The target is the SUF system Fe-S cluster assembly protein from Pseudomonadota.

Target sequence: MNETLTPYIKKPEGADDKPIESGARPRTPEELRPDIVDALRTVYDPEIPVNIYDLGLIYNFEIDEDYFVDVSMTLTAPGCPVAETFPGIVENAVKSVVGVSDARVELTFDPPWTMDNMSEEAKLELGMI

Starting minibinder sequence: SEEEKEEMLAILKAYKLEVLKFISNLIKEAYRKGESPEVIKFYNNLYKITKEIFKELREEILQ

All structures and effects described here are computed predictions, and no binding has been measured.

The first design mutates Lys13 to Thr in the binder's first helix. It would seem that this leaves predicted affinity lower. Lys13 lies against the target's Asp66 and hydrogen bonds to its Ser101. Threonine stays against Asp66 and hydrogen bonds to it, but loses Ser101, probably because it is too short to span both. The starting design remains the current lead.

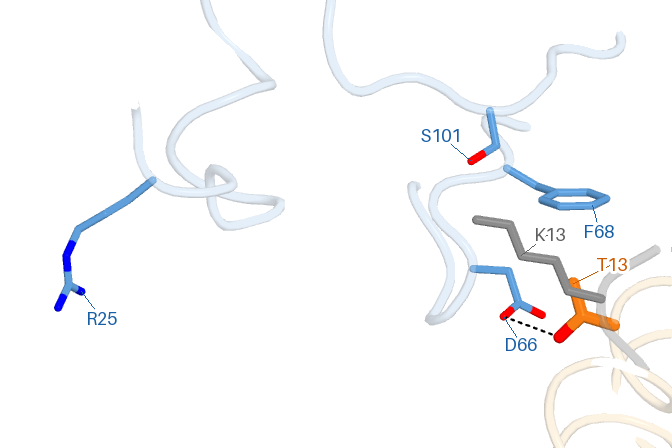
Lys13 to Thr, with the old side chain in gray, the new one in orange, and target residues, including Asp66, Phe68 and Ser101, in blue. The close-ups each come from a single predicted structure, whose polar contacts are dashed; some don't hold up in repeat predictions, and the text doesn't count them.

Under Lys13 to Asn, predicted affinity goes down sharply. The binder no longer has a reliable placement on the target, so its new contacts cannot be read. Asparagine can donate hydrogen bonds, but it lacks the reach and positive charge that may suit lysine to the target's Asp66 and Ser101.

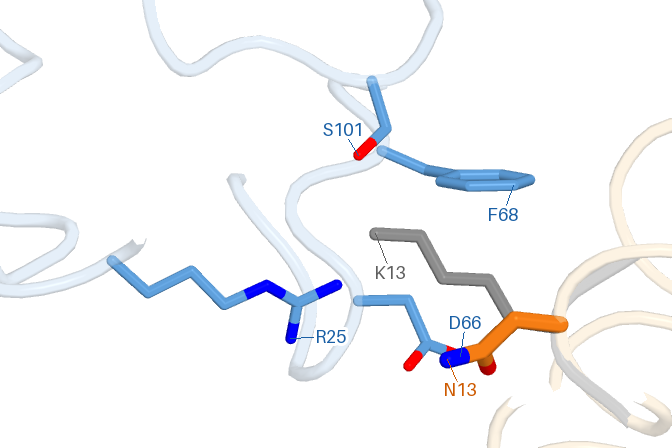
Lys13 to Asn, overlaid on the current lead's pose near target Asp66, Phe68 and Ser101.

Binding-wise, the Ser24 to Phe variant is predicted to be greatly impaired. Ser24, in the binder's first helix, only grazes the target's Arg104. With phenylalanine the modelled complex becomes uncertain. A bulky, nonpolar ring may fit poorly beside this charged part of the target.

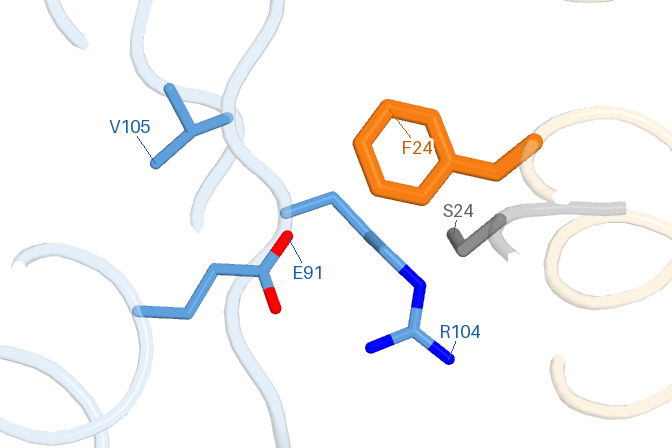
Ser24 to Phe, with target Glu91, Arg104 and Val105.

It would seem that Lys16 to Ile leaves predicted affinity much lower. From the first helix, Lys16 forms salt bridges with the target's acidic run of Asp64, Glu65 and Asp66, and rests against its Phe68. The variant has no dependable binding mode, plausibly because isoleucine offers nothing to those clustered carboxylates.

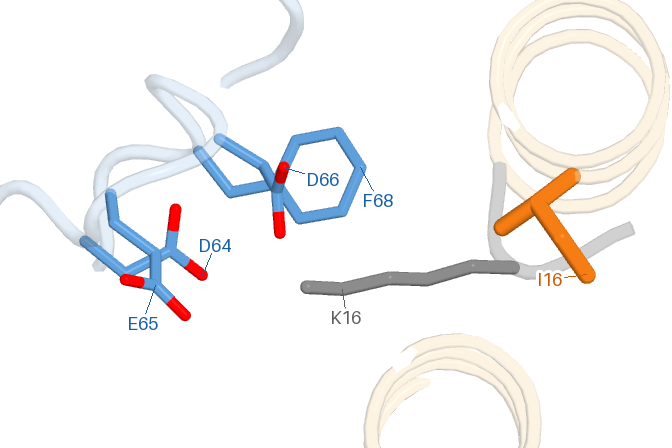
Lys16 to Ile, with target Asp64, Glu65, Asp66 and Phe68.

Under Ser24 to Thr combined with Tyr47 to Thr, predicted affinity goes down. Tyr47, in the binder's second helix, hydrogen bonds to the target's Asp70 and lies against its Arg104, which binder Ser24 only brushes. The variant's position is uncertain. Threonine probably cannot reach as far as tyrosine does, but the effects of the two mutations cannot be separated.

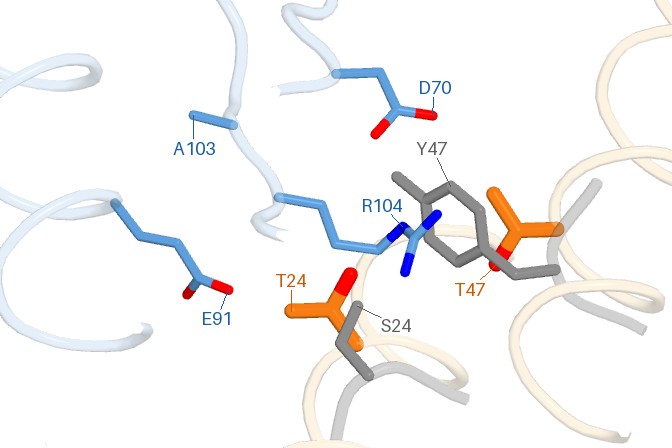
Ser24 to Thr and Tyr47 to Thr, with target Asp70, Glu91 and Arg104.

Binding-wise, the Lys16 to Tyr variant is computed to be severely impaired. An aromatic ring could in principle replace lysine's contact with the target's Phe68, yet no convincing complex emerges. As with isoleucine, the likely problem is the missing positive charge beside target Asp64, Glu65 and Asp66.

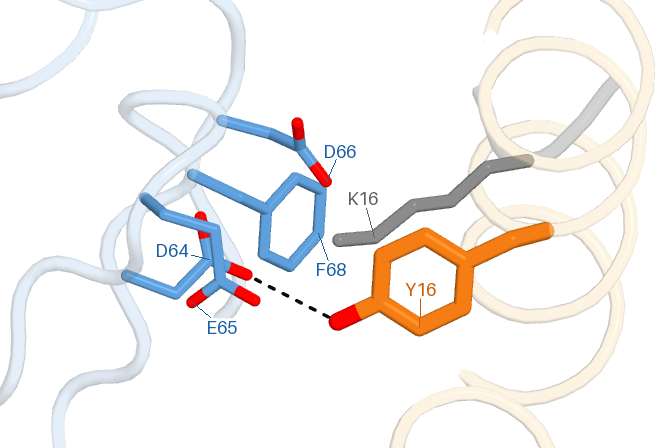
Lys16 to Tyr, with target Asp64, Glu65, Asp66 and Phe68.

It would seem that Tyr47 to Asp together with Lys51 to Tyr leaves predicted affinity far lower. These residues sit a turn apart on the second helix, where Tyr47 hydrogen bonds to target Asp70 and Lys51 forms salt bridges with target Asp64 and Asp70. The variant cannot be placed reliably. Removing a positive charge while adding a negative one probably suits this acidic strand surface poorly.

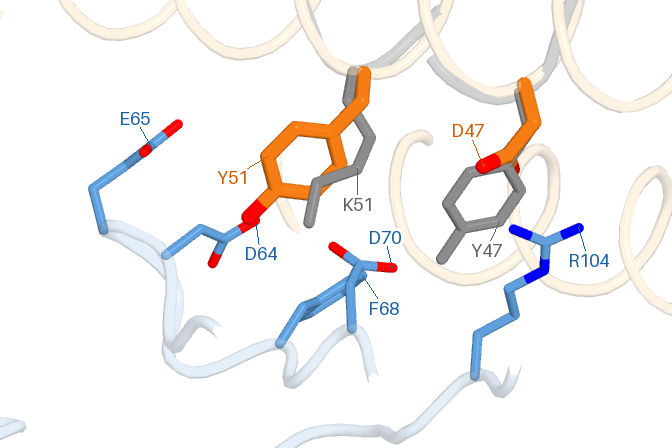
Tyr47 to Asp and Lys51 to Tyr, overlaid on the current lead's pose near target Asp64, Asp70 and Arg104.

Under Lys21 to Arg and Tyr31 to Met, both in the first helix, predicted affinity goes up. Lys21 has no lasting contact with the target, whereas Arg21 forms a salt bridge with its Asp102. Tyr31 touches the target's Leu107, and Met31 does not hold that contact. Arginine's longer reach and broad charged group may explain the gain, although neither mutation is tested alone. This design becomes the current lead, and both mutations carry forward.

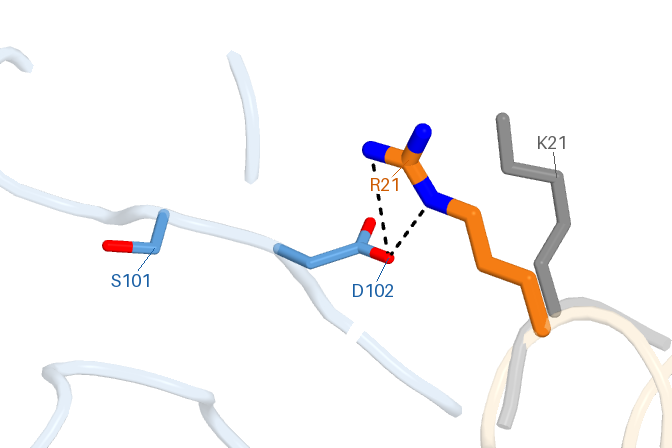
Lys21 to Arg, with target Ser101 and Asp102.

Binding-wise, the Lys13 to Ile variant of the new lead is predicted to be strongly impaired. Here Lys13 lies against target Asp66 and hydrogen bonds to its backbone and to target Ser101. Isoleucine keeps the packing but loses the hydrogen bonds, and binder Lys55 also parts from target Glu65. Packing alone appears insufficient at position 13.

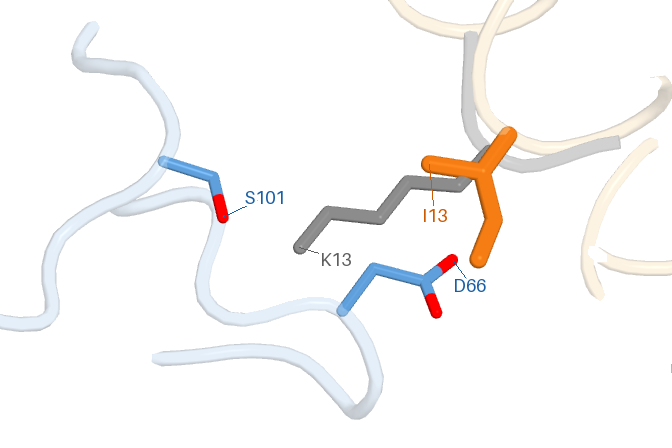
Lys13 to Ile, with target Asp66 and Ser101.

It would seem that Leu20 to Gly leaves modelled affinity lower. Leu20, in the first helix, makes a hydrophobic contact with the target's Phe68 that glycine cannot supply. Salt bridges also disappear between binder Lys16, Arg21 and Lys28 and target Glu65, Asp102 and Glu91, respectively. The missing side chain, or glycine's tendency to loosen a helix, may unsettle this whole face.

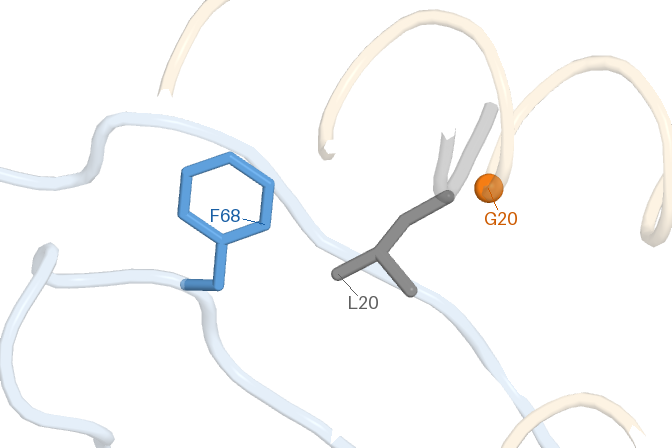
Leu20 to Gly, with target Phe68.

Under Asn44 to Tyr and Lys51 to Arg, both in the second helix, predicted affinity goes down steeply. Position 44 trades a hydrogen bond to the target's Arg104 for contact with its Glu106 and a hydrogen bond to its Leu107 backbone. Arg51 keeps the salt bridges to target Asp64 and Asp70, while its packing shifts from the former to the latter. Binder Lys48 gains a salt bridge with target Glu106. These contacts do not explain so large a loss.

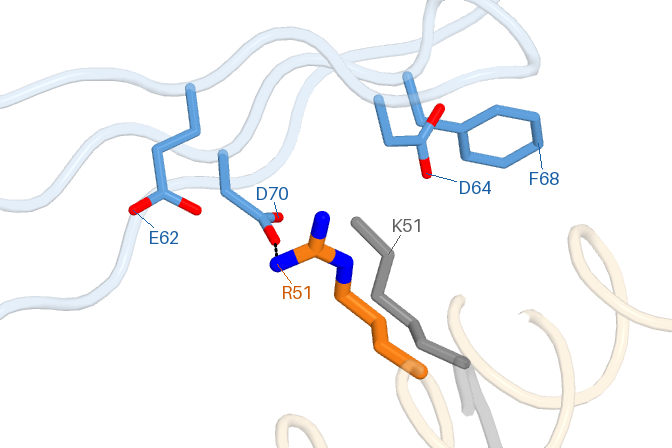
Lys51 to Arg, with target Glu62, Asp64, Phe68 and Asp70.

Binding-wise, the Lys13 to Gly variant is expected to be badly impaired. Glycine removes the side chain that engages target Asp66 and Ser101, and the binder finds no well-defined position. Threonine, asparagine, isoleucine and glycine all fall short here, which suggests a need for length and a charged, hydrogen-bonding tip.

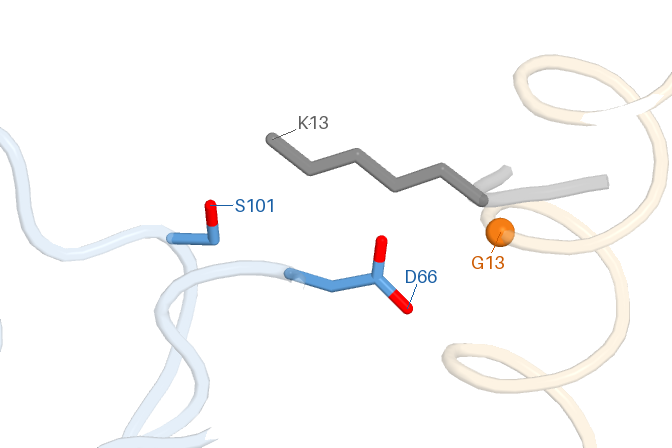
Lys13 to Gly, with target Asp66 and Ser101.

It would seem that Arg58 to Asn leaves predicted affinity much lower. Arg58, late in the second helix, lies along the target's Glu65 and forms a salt bridge with its Asp66. Asparagine makes only a hydrogen bond to Asp66. A short neutral donor appears to be a poor substitute for a long cation at this acidic loop.

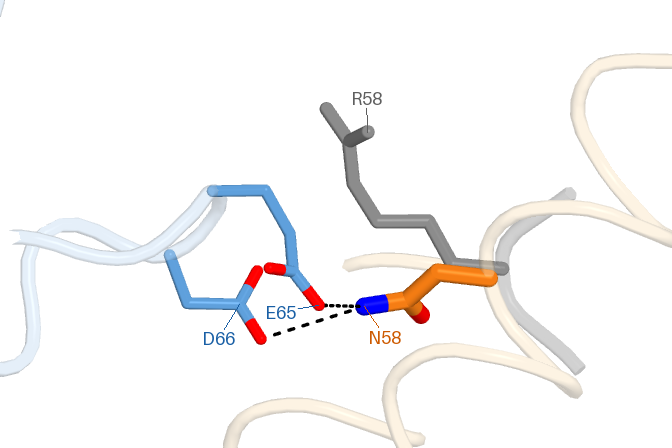
Arg58 to Asn, with target Glu65 and Asp66.

Under Lys16 to Leu and Lys28 to His, computed affinity goes down markedly. In the current lead, these first-helix lysines form salt bridges, Lys16 with target Asp64, Glu65 and Asp66, and Lys28 with target Glu91. The variant's arrangement is unresolved. Earlier results suggest that losing the charge at position 16 could be enough, so the effect of histidine remains unknown.

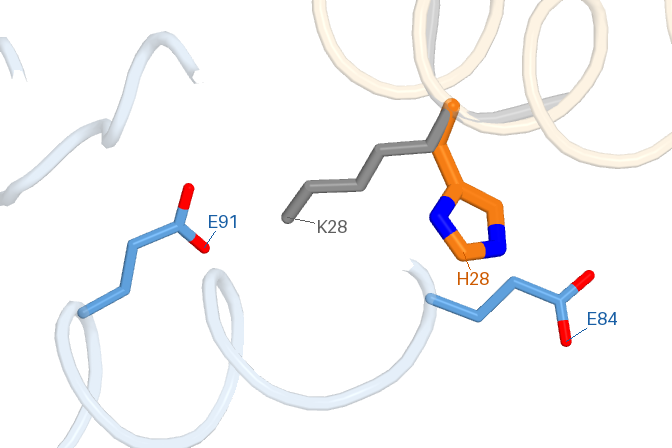
Lys28 to His, overlaid on the current lead's pose near target Glu84 and Glu91.

Binding-wise, the variant with Tyr47 to Asp alone is predicted to be greatly impaired. Aspartate gains a salt bridge with target Arg104, but gives up tyrosine's packing against that residue and its hydrogen bond to target Asp70. Binder Lys51 also loses its salt bridge with target Asp64 and comes close to the like-charged Arg104. The new ion pair apparently cannot repay the disruption around it.

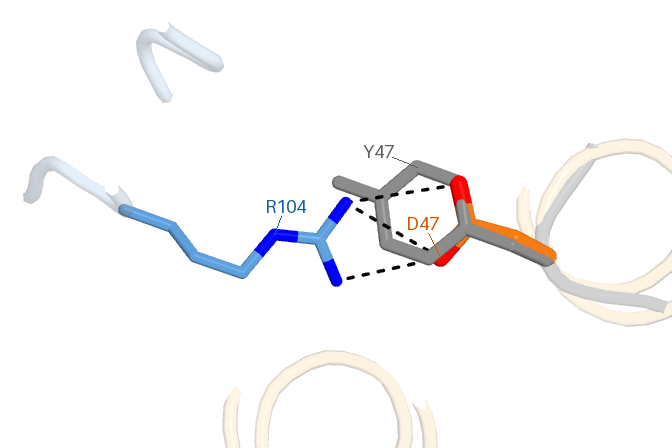
Tyr47 to Asp beside target Arg104, with the earlier binder overlaid on the variant's pose.

It would seem that Arg21 to Asn with Tyr47 to Glu leaves predicted affinity far lower. The mutations remove the arginine that pairs with target Asp102 and the tyrosine that spans target Asp70 and Arg104. No trustworthy placement results. Either loss could matter, and the outcome agrees with the other acidic replacements of Tyr47.

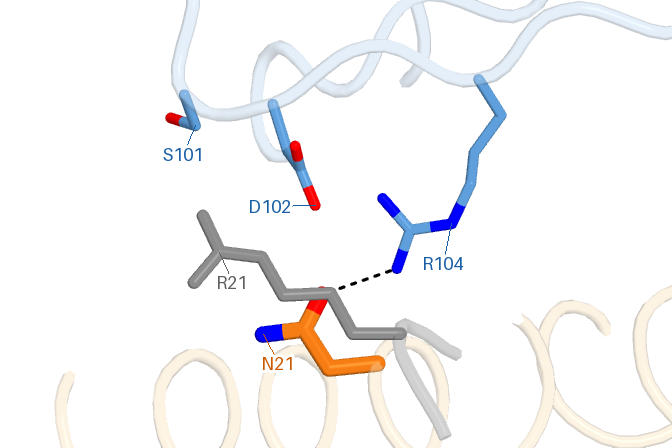
Arg21 to Asn, with target Ser101, Asp102 and Arg104.

Under Lys28 to Arg and Tyr47 to Gly, predicted affinity goes down sharply. Arginine could in principle preserve the salt bridge with target Glu91, but the complex is too uncertain to tell. Glycine is the likelier cause, since it removes the side chain that meets target Asp70 and Arg104, though this design does not isolate it.

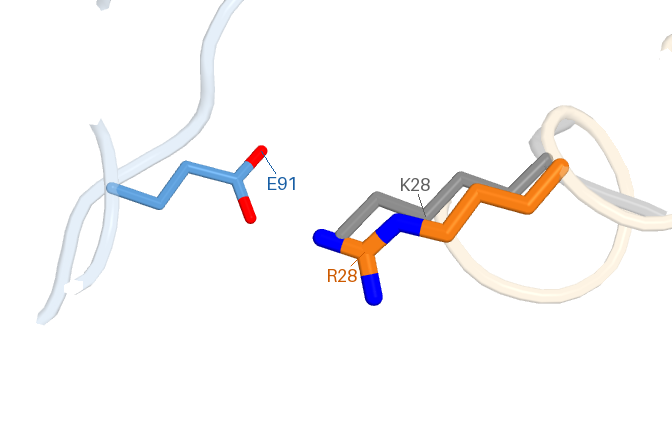
Lys28 to Arg, overlaid on the current lead's pose near target Glu91.

Binding-wise, the Ile27 to Ala variant is predicted to be improved. Both side chains at this first-helix position only skim the target's Arg104, and the differences arise elsewhere. Binder Ser24 gains a hydrogen bond to Arg104, while binder Met31 and Asn44 settle against target Leu107 and Glu106, respectively. A smaller, helix-favoring residue may let its neighbors sit closer to the target. Ala27 is kept, and this design becomes the current lead.

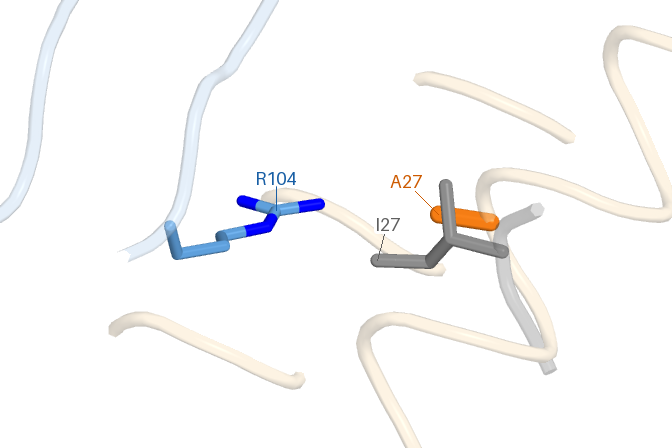
Ile27 to Ala, with target Arg104.

It would seem that Ser24 to Asp leaves predicted affinity higher. Ser24 now touches the target's Arg104 and hydrogen bonds to it, while aspartate keeps the contact and forms a salt bridge. Binder Lys28 also gains a hydrogen bond to the backbone of target Val105. Like charges draw close, binder Asp24 to target Glu91 and binder Lys28 to target Arg104, but the gains appear to outweigh this. Asp24 joins the current lead.

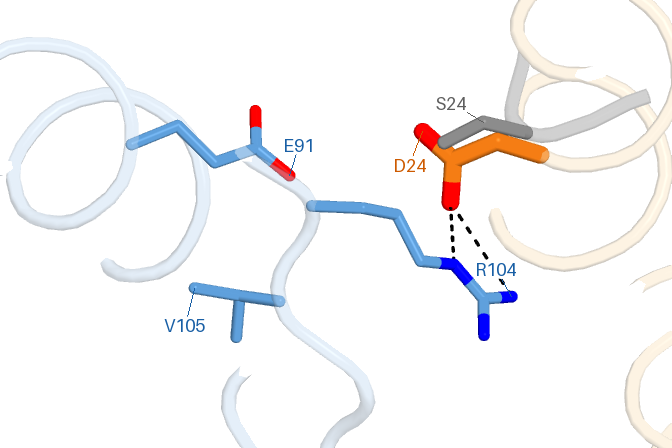
Ser24 to Asp, with target Glu91, Arg104 and Val105.

The best design overall carries Lys21 to Arg, Ser24 to Asp, Ile27 to Ala and Tyr31 to Met. It is predicted to bind far better than the starting design, and its interface is modelled with confidence.

Final sequence: SEEEKEEMLAILKAYKLEVLRFIDNLAKEAMRKGESPEVIKFYNNLYKITKEIFKELREEILQ

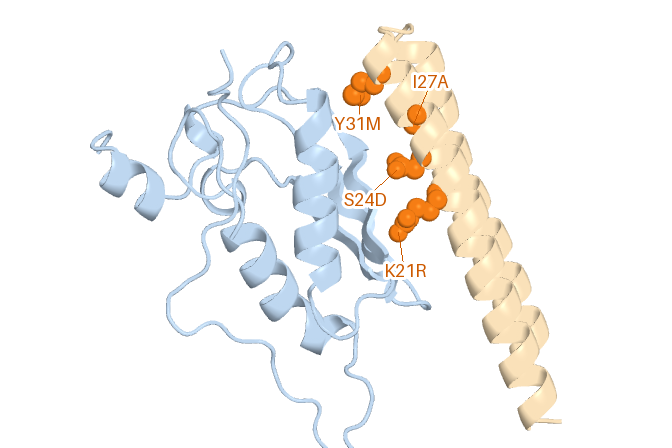
The whole final complex, with the target in pale blue, the binder in pale orange, and the side chains that differ from the start as orange spheres.

The predictions favor long, positively charged binder side chains facing the target's Asp64, Glu65, Asp66 and Asp70, namely lysines at 13, 16 and 51 and arginine at 58. Beside these, binder Leu17 and Leu20 give target Phe68 a hydrophobic partner, and binder Arg21 and Lys28 pair with target Asp102 and Glu91. Around the target's Arg104, the favored binder has a small acidic residue at 24, a small residue at 27, and a tyrosine at 47 that also hydrogen bonds to target Asp70.

The predictions argue against neutral replacements at binder positions 13, 16 and 58, glycine at 20, a bulky ring at 24, and short or acidic residues at 47. They also disfavor combining Tyr44 with Arg51 in the binder. New salt bridges appear most useful when they leave the existing packing and charge pairs intact.